Target, the small ribosomal subunit protein eS6 from Halococcus: MADFTVVVADPEDGAAYQNAVEGQDANRFIGRSIGEEVDGDAVGLDGYTLELTGGSDTAGRPMREDIAGPALNAVLLSGGTGFKPTRDGERKRVTVRGREVGDETQQINATITARGDRSIDELLDADDADEDDE

Starting antibody Fv, heavy chain (HC) and light chain (LC): VH: EVQLVESGPSLVKPSQTLSLTCSVTGDSRRKYMWNWIRKFPGNKLEFMGYILSSGKTFYKPSLKSRISITRDTSKNQYFLQLNSVTAEDTATYYCARTEFGRGRYLGFIEYWGQGTSVTVSS VL: DIQMTQTTSSLSASLGDGITISCRASQDIQKLVNWYQQKPDGTVKLLIYYTSNLYSGVPSRFSGSGSGTDYSLTISNLEQEDIATYFCQQLYLALYTFGGGTKLEIK

Co-folded model of the target and the binder:
Amino acid sequence: MADFTVVVADPEDGAAYQNAVEGQDANRFIGRSIGEEVDGDAVGLDGYTLELTGGSDTAGRPMREDIAGPALNAVLLSGGTGFKPTRDGERKRVTVRGREVGDETQQINATITARGDRSIDELLDADDADEDDE
Amino acid sequence: EVQLVESGPSLVKPSQTLSLTCSVTGDSRRKYMWNWIRKFPGNKLEFMGYILSSGKTFYKPSLKSRISITRDTSKNQYFLQLNSVTAEDTATYYCARTEFGRGRYLGFIEYWGQGTSVTVSS
Amino acid sequence: DIQMTQTTSSLSASLGDGITISCRASQDIQKLVNWYQQKPDGTVKLLIYYTSNLYSGVPSRFSGSGSGTDYSLTISNLEQEDIATYFCQQLYLALYTFGGGTKLEIK
């Protein structure tokens, strides 16, 4: 069963939130790729829309939006995610994760692209269970 | 009031296993991410790994062959085991909490323990 | 790995001054930067999350800014209690990394 974290950035409020998702909520992300949208209720943001902006796998490898599928690929990079050149024109073959969320995903980065009717504080307070005993 | 206290040996010999305990008091009913972080003698911080309330772990790749993070939820304790230590593992070790699962999603490490100093030396 | 570089390892300033501490990431981290304060006694506290948000209870003389690879922490109207080492931290990748720290001293 998929189990990973989702970091949600809110560009309007300048805030970020981190969520552990599992089960059916995690399944809403499986098969989605960087650049695609997911319903915010998967992370408790009912009525919001999220766009996937990045991620990393269980070995810490970054996901790259220009590489299709969920698998590892060895690619020649000139820069960007996964490689910082040390001199002008340097390229390196680097193993990176494709753009699709799968079973090897450890963290997904997303940003809010459409807001719902309720504020994030209201939604998070409504989900607050700090008095619950498990 | 949440309190995190690290405990364990202050001196470990090279090639042995370092074992530390994080004991949590004050609030343990919520789901959290439990992080282990260490500070080297140059004041440099290194994230080592975490364990989620589900039991899922993530480890720094360079440590993955030597590290284990586990928990005993009945005792509110979290454990770090680092095998085959060398002098380079001399550091102050912190356990630290990131809040999850209560409707507050904080993209940061909220509470840090006071740290426990570990020296690896013959 | 994303490297977080704080090129200034120590600063000296007077009470009442303003200072800025810089942090550079080895790649674009989409503003996913936090700032922590470590007091001389070893205590670590969160100051700023997601580039510019003040954590609860942090004085408004602290502020953060930045984008892309370049981020900064500004402390205005320095007070004695601000003597500490300041660390940036990225959460863009699951492998969190910290800057090397900037030690602030009040002369």
């Amino acid at each position: 069963m998929a189990d990973f974290t989702v970091v949600v950035a809110d560009p309007e409020d300048g805030a970020a939130y981190q969520n552990a998702v599992e089960g059916q909520d995690a399944n809403r992300f499986i098969g989605r790729s960087i650049g695609e949208e997911v319903d915010g209720d998967a992370v408790g943001l009912d009525g919001y829309t999220l766009e996937l902006t990045g991620g990393s796998d269980t070995a810490g490898r970054p996901m790259r939006e220009d590489i299709a599928g969920p698998a590892l690929n060895a690619v020649l990079l000139s820069g960007g995610t996964g490689f910082k050149p040390t001199r002008d024109g340097e390229r390196k073959r680097v193993t990176v994760r494709g753009r699709e969320v799968g079973d090897e995903t450890q963290q997904i980065n997303a940003t809010i692209t459409a807001r719902g009717d309720r504020s994030i504080d209201e939604l998070l307070d409504a989900d607050d269970a700090d008095e619950d005993d498990e | 009031e949440v309190q995190l206290v690290e405990s364990g040996p202050s001196l470990v010999k090279p090639s042995q296993t370092l074992s530390l305990t994080c004991s949590v008091t004050g609030d343990s009913r919520r789901k959290y991410m439990w992080n282990w972080i260490r500070k080297f003698p140059g004041n440099k911080l290194e994230f080592m790994g975490y364990i989620l309330s589900s039991g899922k772990t993530f480890y720094k790749p360079s440590l993955k062959s030597r590290i284990s993070i586990t928990r005993d939820t009945s005792k509110n304790q979290y454990f770090l085991q680092l095998n085959s230590v060398t002098a380079e593992d001399t550091a102050t070790y912190y356990c630290a909490r990131t809040e999850f699962g209560r409707g507050r999603y904080l993209g940061f490490i909220e509470y840090w323990g006071q740290g426990t100093s570990v020296t690896v030396s013959s | 790995d994303i490297q977080m570089t704080q090129t200034t390892s120590s600063l000296s300033a007077s009470l009442g001054d303003g200072i800025t501490i810089s942090c550079r990431a080895s790649q674009d981290i989409q503003k996913l930067v936090n700032w922590y304060q470590q007091k001389p006694d070893g205590t670590v506290k969160l100051l700023i999350y997601y580039t510019s948000n003040l954590y609860s209870g942090v004085p408004s003389r602290f502020s953060g800014s930045g984008s892309g690879t370049d981020y900064s922490l500004t402390i205005s109207n320095l007070e004695q209690e601000d003597i500490a080492t300041y660390f940036c931290q990225q959460l863009y990748l699951a492998l969190y990394t910290f800057g090397g720290g900037t030690k602030l001293e009040i002369k």

The site combines the target's strands around Asp3–Val7, Gly14–Ala20 and Gln106–Asn109 with nearby loops and an acidic stretch near its C-terminus. Antibody residues are marked HC or LC and numbered sequentially along each chain; unmarked residues belong to the target. Every structure and binding effect here is predicted, and none has been measured.

## Mutant 1: HC 106

Leu106 in HC CDR3 only grazes Gln18. What does HC L106I do?

Result: Predicted affinity is essentially unchanged. The isoleucine just brushes Tyr17 and Gln18, so its different branching probably has little to act on.

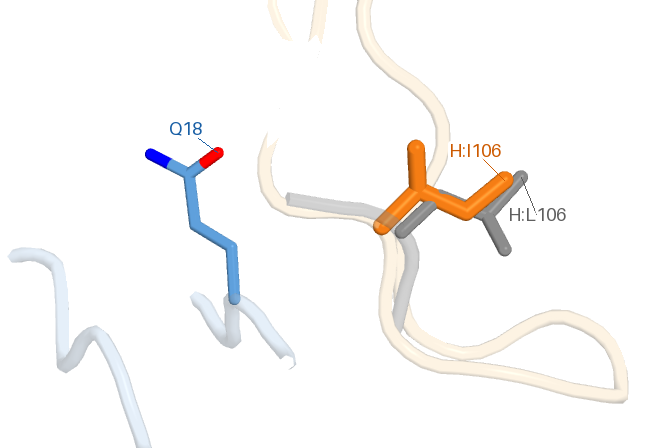
HC L106I near Gln18, with the old side chain gray, the new one orange and target residues blue. The close-ups each come from a single predicted structure, whose polar contacts are dashed; the discussion ignores those that don't recur across predictions.

## Mutant 2: HC 107 and LC 32

HC Gly107 lies lightly against Ala16–Gln18, and LC Leu32 packs on Val7. What follows from HC G107T with LC L32K?

Result: The mutant is far less likely to bind, by the model, and has no reliable pose. Lysine may suit the nonpolar Val7 poorly, or threonine may strain the loop; the pair cannot be separated.

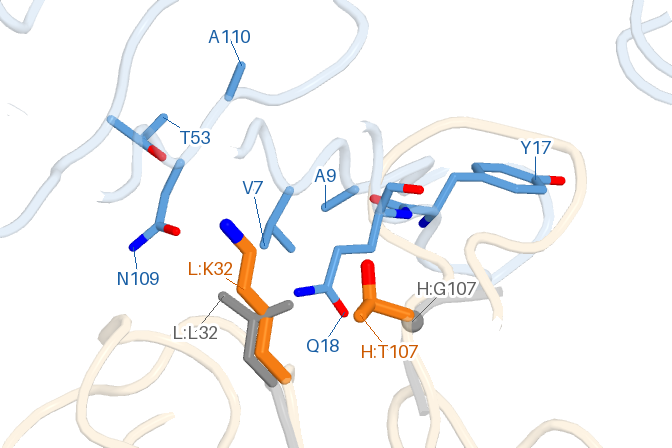
LC L32K and HC G107T, overlaid on the working design's pose, near Val7, Tyr17 and Gln18.

## Mutant 3: HC 29 and LC 53

HC Arg29 skims the acidic tail, Asp132–Glu134. LC Asn53 hydrogen-bonds to the Gly14 backbone and rests on Ala15. How do HC R29L and LC N53S fare?

Result: Predicted affinity decreases sharply, and the model cannot place the antibody with confidence. Leucine gives up a charge complementary to the tail, and serine may be too short to reach Gly14. Either could be responsible.

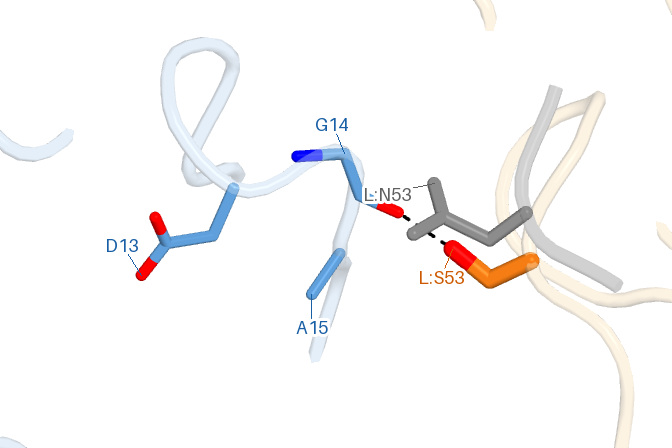
LC N53S beside Asp13, Gly14 and Ala15.

## Mutant 4: HC 100

HC Phe100 packs along Gln18, Asn19 and Ala20. What happens with HC F100L?

Result: Predicted affinity increases, and this becomes the working design. The leucine still covers Gln18 and Ala20, while HC Gly101 gains a backbone-to-backbone hydrogen bond with Gln18. A smaller side chain may let the loop settle against the strand.

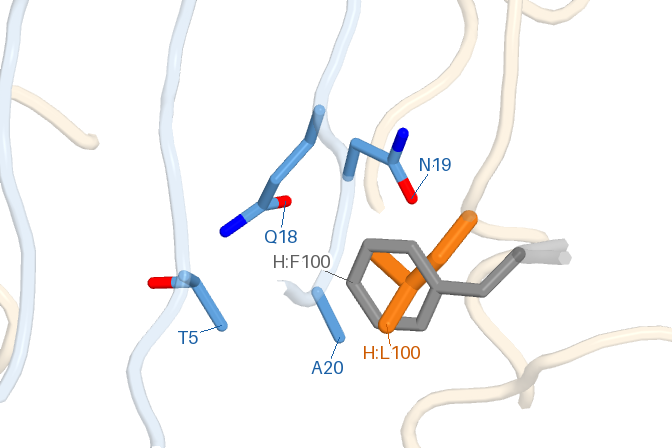
HC F100L alongside Gln18, Asn19 and Ala20.

## Mutant 5: HC 107 and LC 91

HC Gly107 now has no steady contact. LC Leu91 packs on Val7 and bonds through its backbone to Gln107. What about HC G107P with LC L91F?

Result: Predicted affinity is higher, and both edits are carried forward. The proline packs on Ala16–Gln18, and the phenylalanine keeps both of leucine's contacts. The backbone bond with Gln18 moves from HC Gly101 to HC Tyr105, while LC Tyr96 loses its bond to Gln18. A stiffer loop or fuller coverage of Val7 could explain the gain.

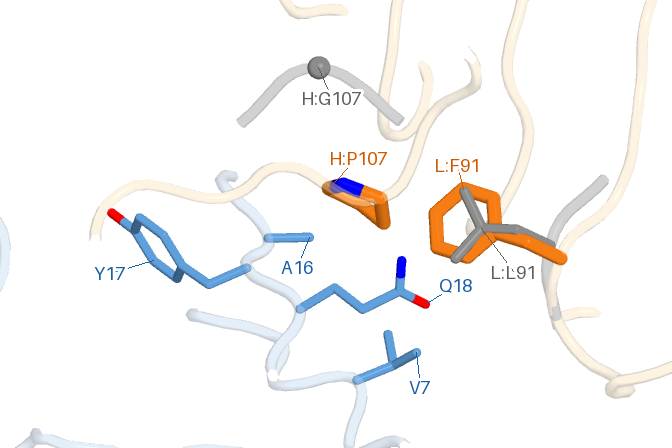
LC L91F and HC G107P with Val7 and Ala16–Gln18.

## Mutant 6: HC 103 and 105

HC Gly103 makes only glancing contact with Leu124, Asp127 and Asp128. HC Tyr105 packs on Gln18 and pairs with its backbone. What comes of HC G103K and Y105G?

Result: The model rates this mutant more likely to bind, so it becomes the working design. HC Lys103 forms a salt bridge with Asp127, packs on Gly44 and makes backbone bonds to Asn19 and Glu131. HC Gly105 keeps the Gln18 pairing and adds a bond to Asn19.

Their neighbors engage too: HC Arg104 forms a salt bridge with Asp121, and the backbones of HC Arg102 and Leu106 bond to Glu131 and Gln18. Together, the edits seem to let a basic loop fit between the strand and the acidic helix.

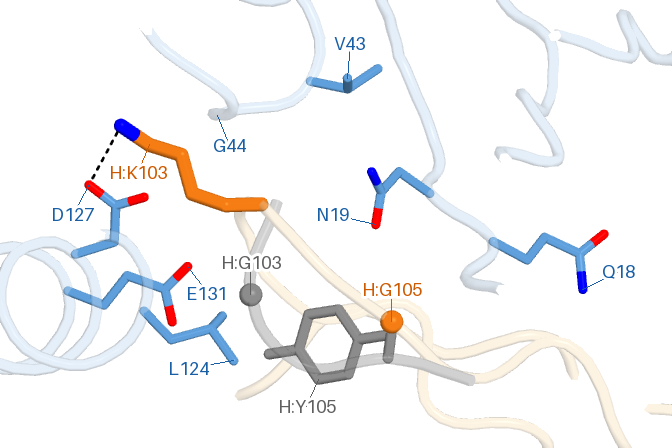
HC G103K and Y105G among Gln18, Asn19, Gly44, Asp127 and Glu131.

## Mutant 7: HC 101

HC Gly101 scarcely reaches Glu131. Does HC G101L make a difference?

Result: Predicted affinity holds steady. The leucine only skims Gln18, Asn19 and Glu131, apparently finding no pocket to fill.

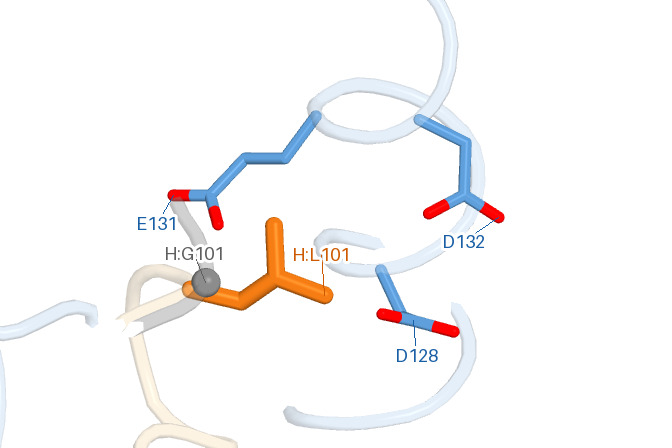
HC G101L near Asp128, Glu131 and Asp132.

## Mutant 8: HC 50 and 56

In HC CDR2, Tyr50 hydrogen-bonds to Gln106. HC Lys56 packs on Asp3 and bonds to the backbones of Asp3 and Thr105. What do HC Y50M and K56Y do?

Result: Predicted affinity is much lower. The methionine hardly reaches Gln106. The new tyrosine bonds to Gln106 and packs on Asp3, but lacks lysine's charge and its bonds to the target backbone. HC Leu52 also leaves Thr5, and HC Leu106 loses its Gln18 bond. Disrupting this polar network is a plausible cause.

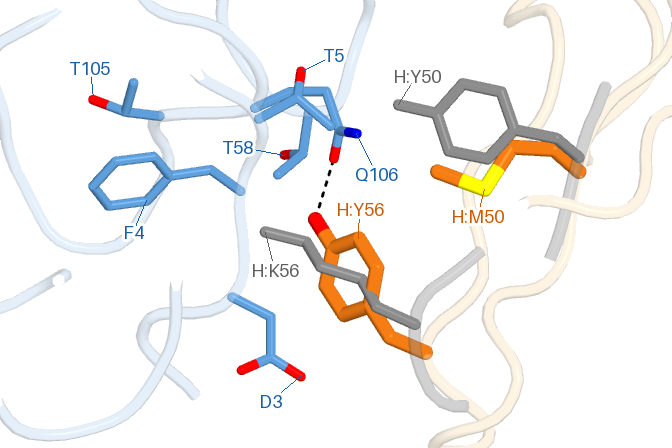
HC K56Y and Y50M with Asp3, Thr105 and Gln106.

## Mutant 9: HC 31 and LC 27

HC Lys31 forms a salt bridge with Glu22, and LC Gln27 bonds to the Gly82 backbone. How does the design respond to HC K31N and LC Q27M?

Result: Predicted affinity stays about level. The asparagine has no lasting contact, and the methionine packs on Thr81. The lost polar contacts may be worth little, or new packing, including LC Leu32 on Asn109, may offset them.

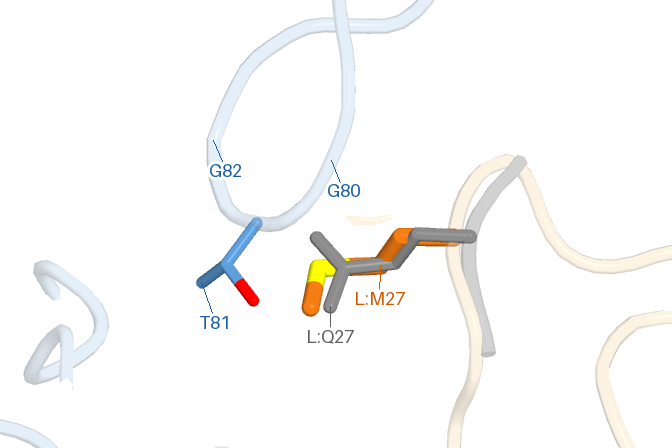
LC Q27M beside Gly80, Thr81 and Gly82.

## Mutant 10: HC 102 and 105

HC Arg102 bonds through its backbone to Glu131, as HC Gly105 does to Gln18 and Asn19. What is the effect of HC R102L with G105K?

Result: Predicted affinity decreases. The leucine packs on Tyr17, Gly44, Leu45 and Leu124, but the lysine has no steady contact. HC Leu106 loses its Gln18 bond, while HC Gly101 gains one. The loop appears to rearrange, with the new packing failing to repay the lost backbone bonds.

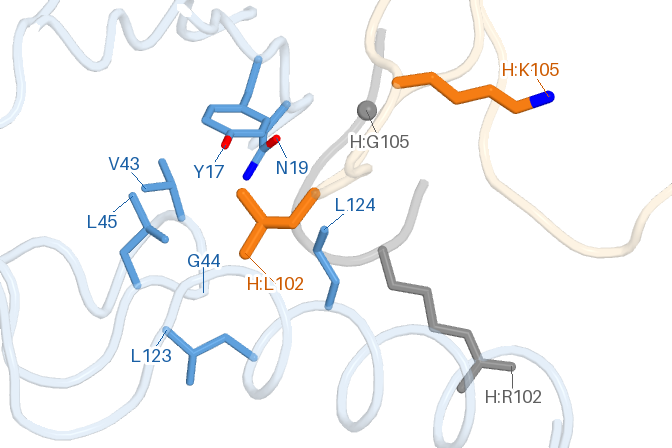
HC R102L and G105K, with the earlier binder overlaid on the new pose, near Tyr17, Asn19, Leu45 and Leu124.

## Mutant 11: HC 107

HC Pro107 packs on Ala16 and Tyr17. What happens when HC P107G restores the glycine?

Result: Predicted affinity is much the same. The glycine and HC Gly101 both gain backbone bonds to Gln18, perhaps balancing the lost packing. This hints that LC Phe91 drove the gain in mutant 5, although the loop has changed since then.

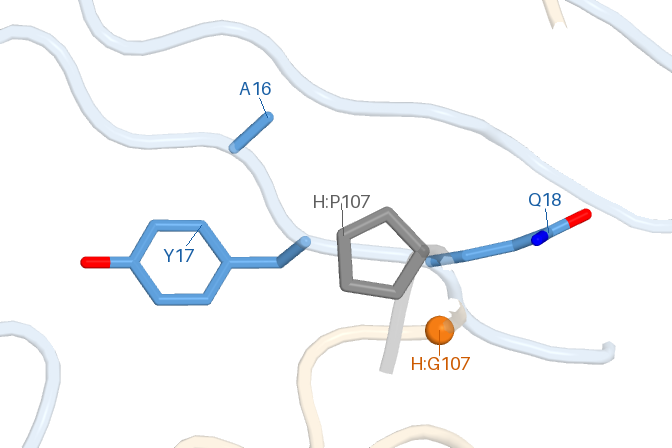
HC P107G beside Ala16, Tyr17 and Gln18.

## Mutant 12: HC 54 and 104

HC Ser54 hydrogen-bonds to Asp3. HC Arg104 packs on Tyr17 and Leu124, bonds through its backbone to Asn19 and forms a salt bridge with Asp121. How do HC S54N and R104M compare?

Result: The model sees no real change in affinity. The asparagine bonds to both Asp3 and Glu22. The methionine loses arginine's polar contacts but packs on Tyr17, Leu45 and Leu124, suggesting that a long nonpolar chain also suits this patch.

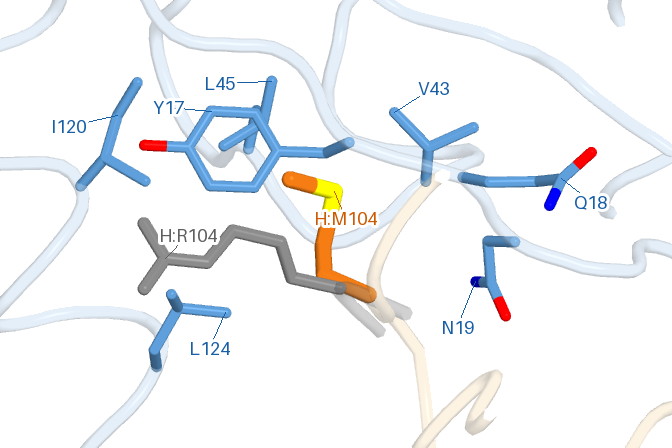
HC R104M with Tyr17, Leu45 and Leu124.

## Mutant 13: HC 56 and 100

HC Lys56 holds Asp3 and Thr105, while HC Leu100 covers Gln18 and Ala20. What follows from HC K56R and L100E?

Result: This mutant is less likely to bind, by the model. The arginine gains a salt bridge with Asp3 and a bond to Gln106, but lets go of Thr105. The glutamate packs only on Ala20. Negative charge may be unwelcome on this acidic target, though the arginine could also be at fault.

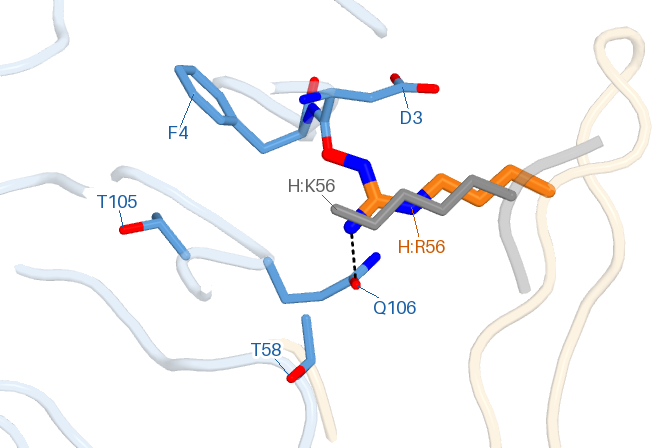
HC K56R near Asp3, Thr105 and Gln106.

## Mutant 14: LC 92

LC Tyr92 makes backbone hydrogen bonds to Gln107 and Asn109. What does LC Y92L do?

Result: Predicted affinity is about equal. Leucine keeps both bonds, probably because they do not depend on the ring.

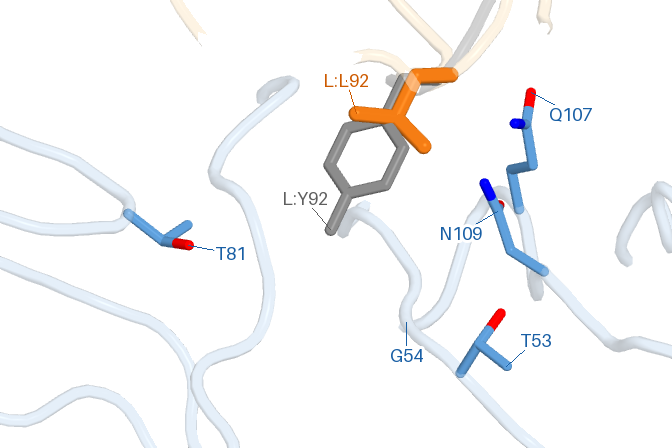
LC Y92L near Thr53, Gln107 and Asn109.

## Mutant 15: HC 100 and 107

HC Leu100 packs on Gln18 and Ala20, and HC Pro107 on Ala16 and Tyr17. What if HC L100F and P107G restore both starting residues?

Result: Predicted affinity shows no clear shift. The phenylalanine spans Gln18–Ala20 again, and the glycine's backbone bonds to Gln18. Since HC P107G alone is also neutral, leucine's earlier advantage seems to depend on the surrounding loop.

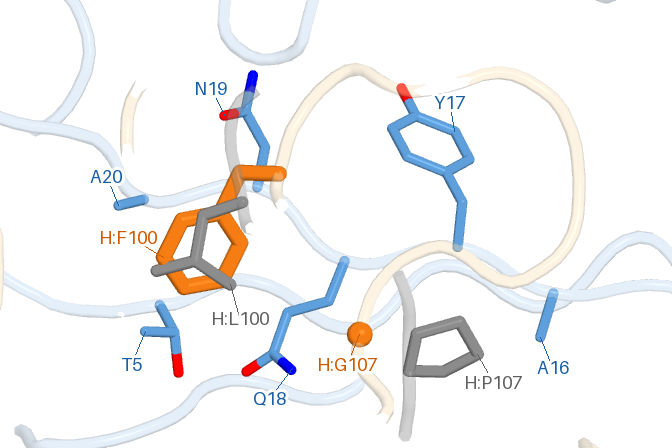
HC L100F and P107G along Ala16–Ala20.

## Mutant 16: HC 56 and LC 32

HC Lys56 bonds to the Asp3 and Thr105 backbones, and LC Leu32 sits on Val7. How do HC K56L and LC L32I fare?

Result: Predicted affinity decreases steeply, with no dependable pose. A leucine side chain cannot make lysine's hydrogen bonds, and isoleucine's branching may fit Val7 poorly. The loss cannot be assigned to either alone.

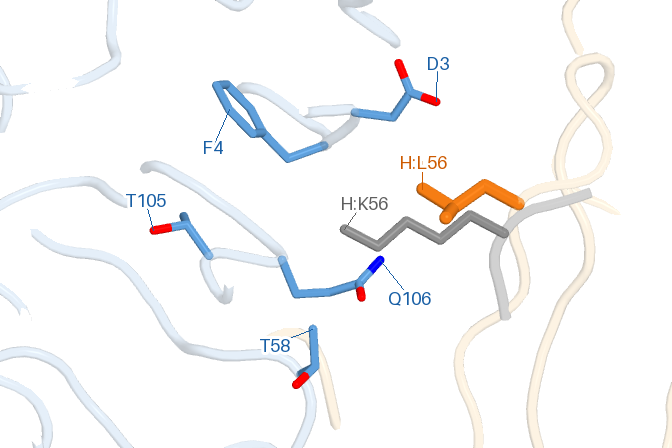
HC K56L near Asp3, Thr105 and Gln106.

## What the predictions favor

The best design is mutant 6, carrying HC F100L, G103K, Y105G and G107P with LC L91F. Its interface is confidently modelled, and its predicted affinity is much higher than the starting antibody's.

Final sequence: VH: EVQLVESGPSLVKPSQTLSLTCSVTGDSRRKYMWNWIRKFPGNKLEFMGYILSSGKTFYKPSLKSRISITRDTSKNQYFLQLNSVTAEDTATYYCARTELGRKRGLPFIEYWGQGTSVTVSS VL: DIQMTQTTSSLSASLGDGITISCRASQDIQKLVNWYQQKPDGTVKLLIYYTSNLYSGVPSRFSGSGSGTDYSLTISNLEQEDIATYFCQQFYLALYTFGGGTKLEIK

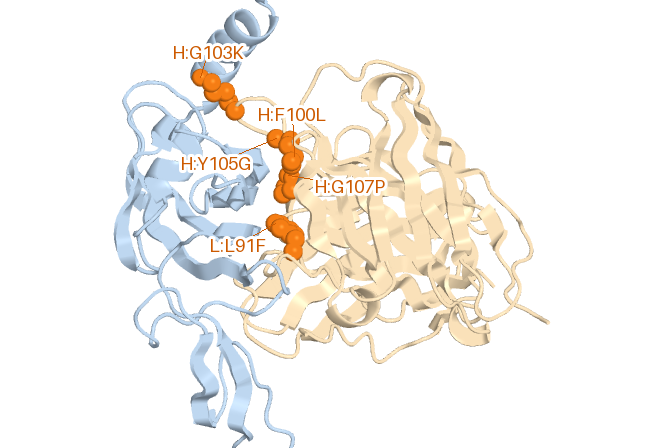
The final complex, target pale blue and antibody pale orange, with side chains that differ from the start as orange spheres.

The predictions favor an HC CDR3 whose backbone bonds to Gln18 and Asn19 while its basic side chains face the acidic helix. That means lysine at HC 103 paired with glycine at HC 105, a hydrophobic residue at HC 100, and a long chain at HC 104 to cover Tyr17 and Leu124. HC 101, 106 and 107 and LC 92 each tolerate the lone substitution tried in their setting.

Elsewhere, the model favors nonpolar LC Leu32 and Phe91 over Val7, and hydrogen-bonding side chains at HC Tyr50, HC Lys56 and LC Asn53 for Gln106, Asp3 and Gly14. Every mutant that replaces HC Lys56 or LC Leu32 has lower predicted affinity, though always with a second edit present. The predictions also caution against acidic charge at HC 100, removing the positive charge at HC 29, and trading the CDR3 backbone bonds for hydrophobic packing.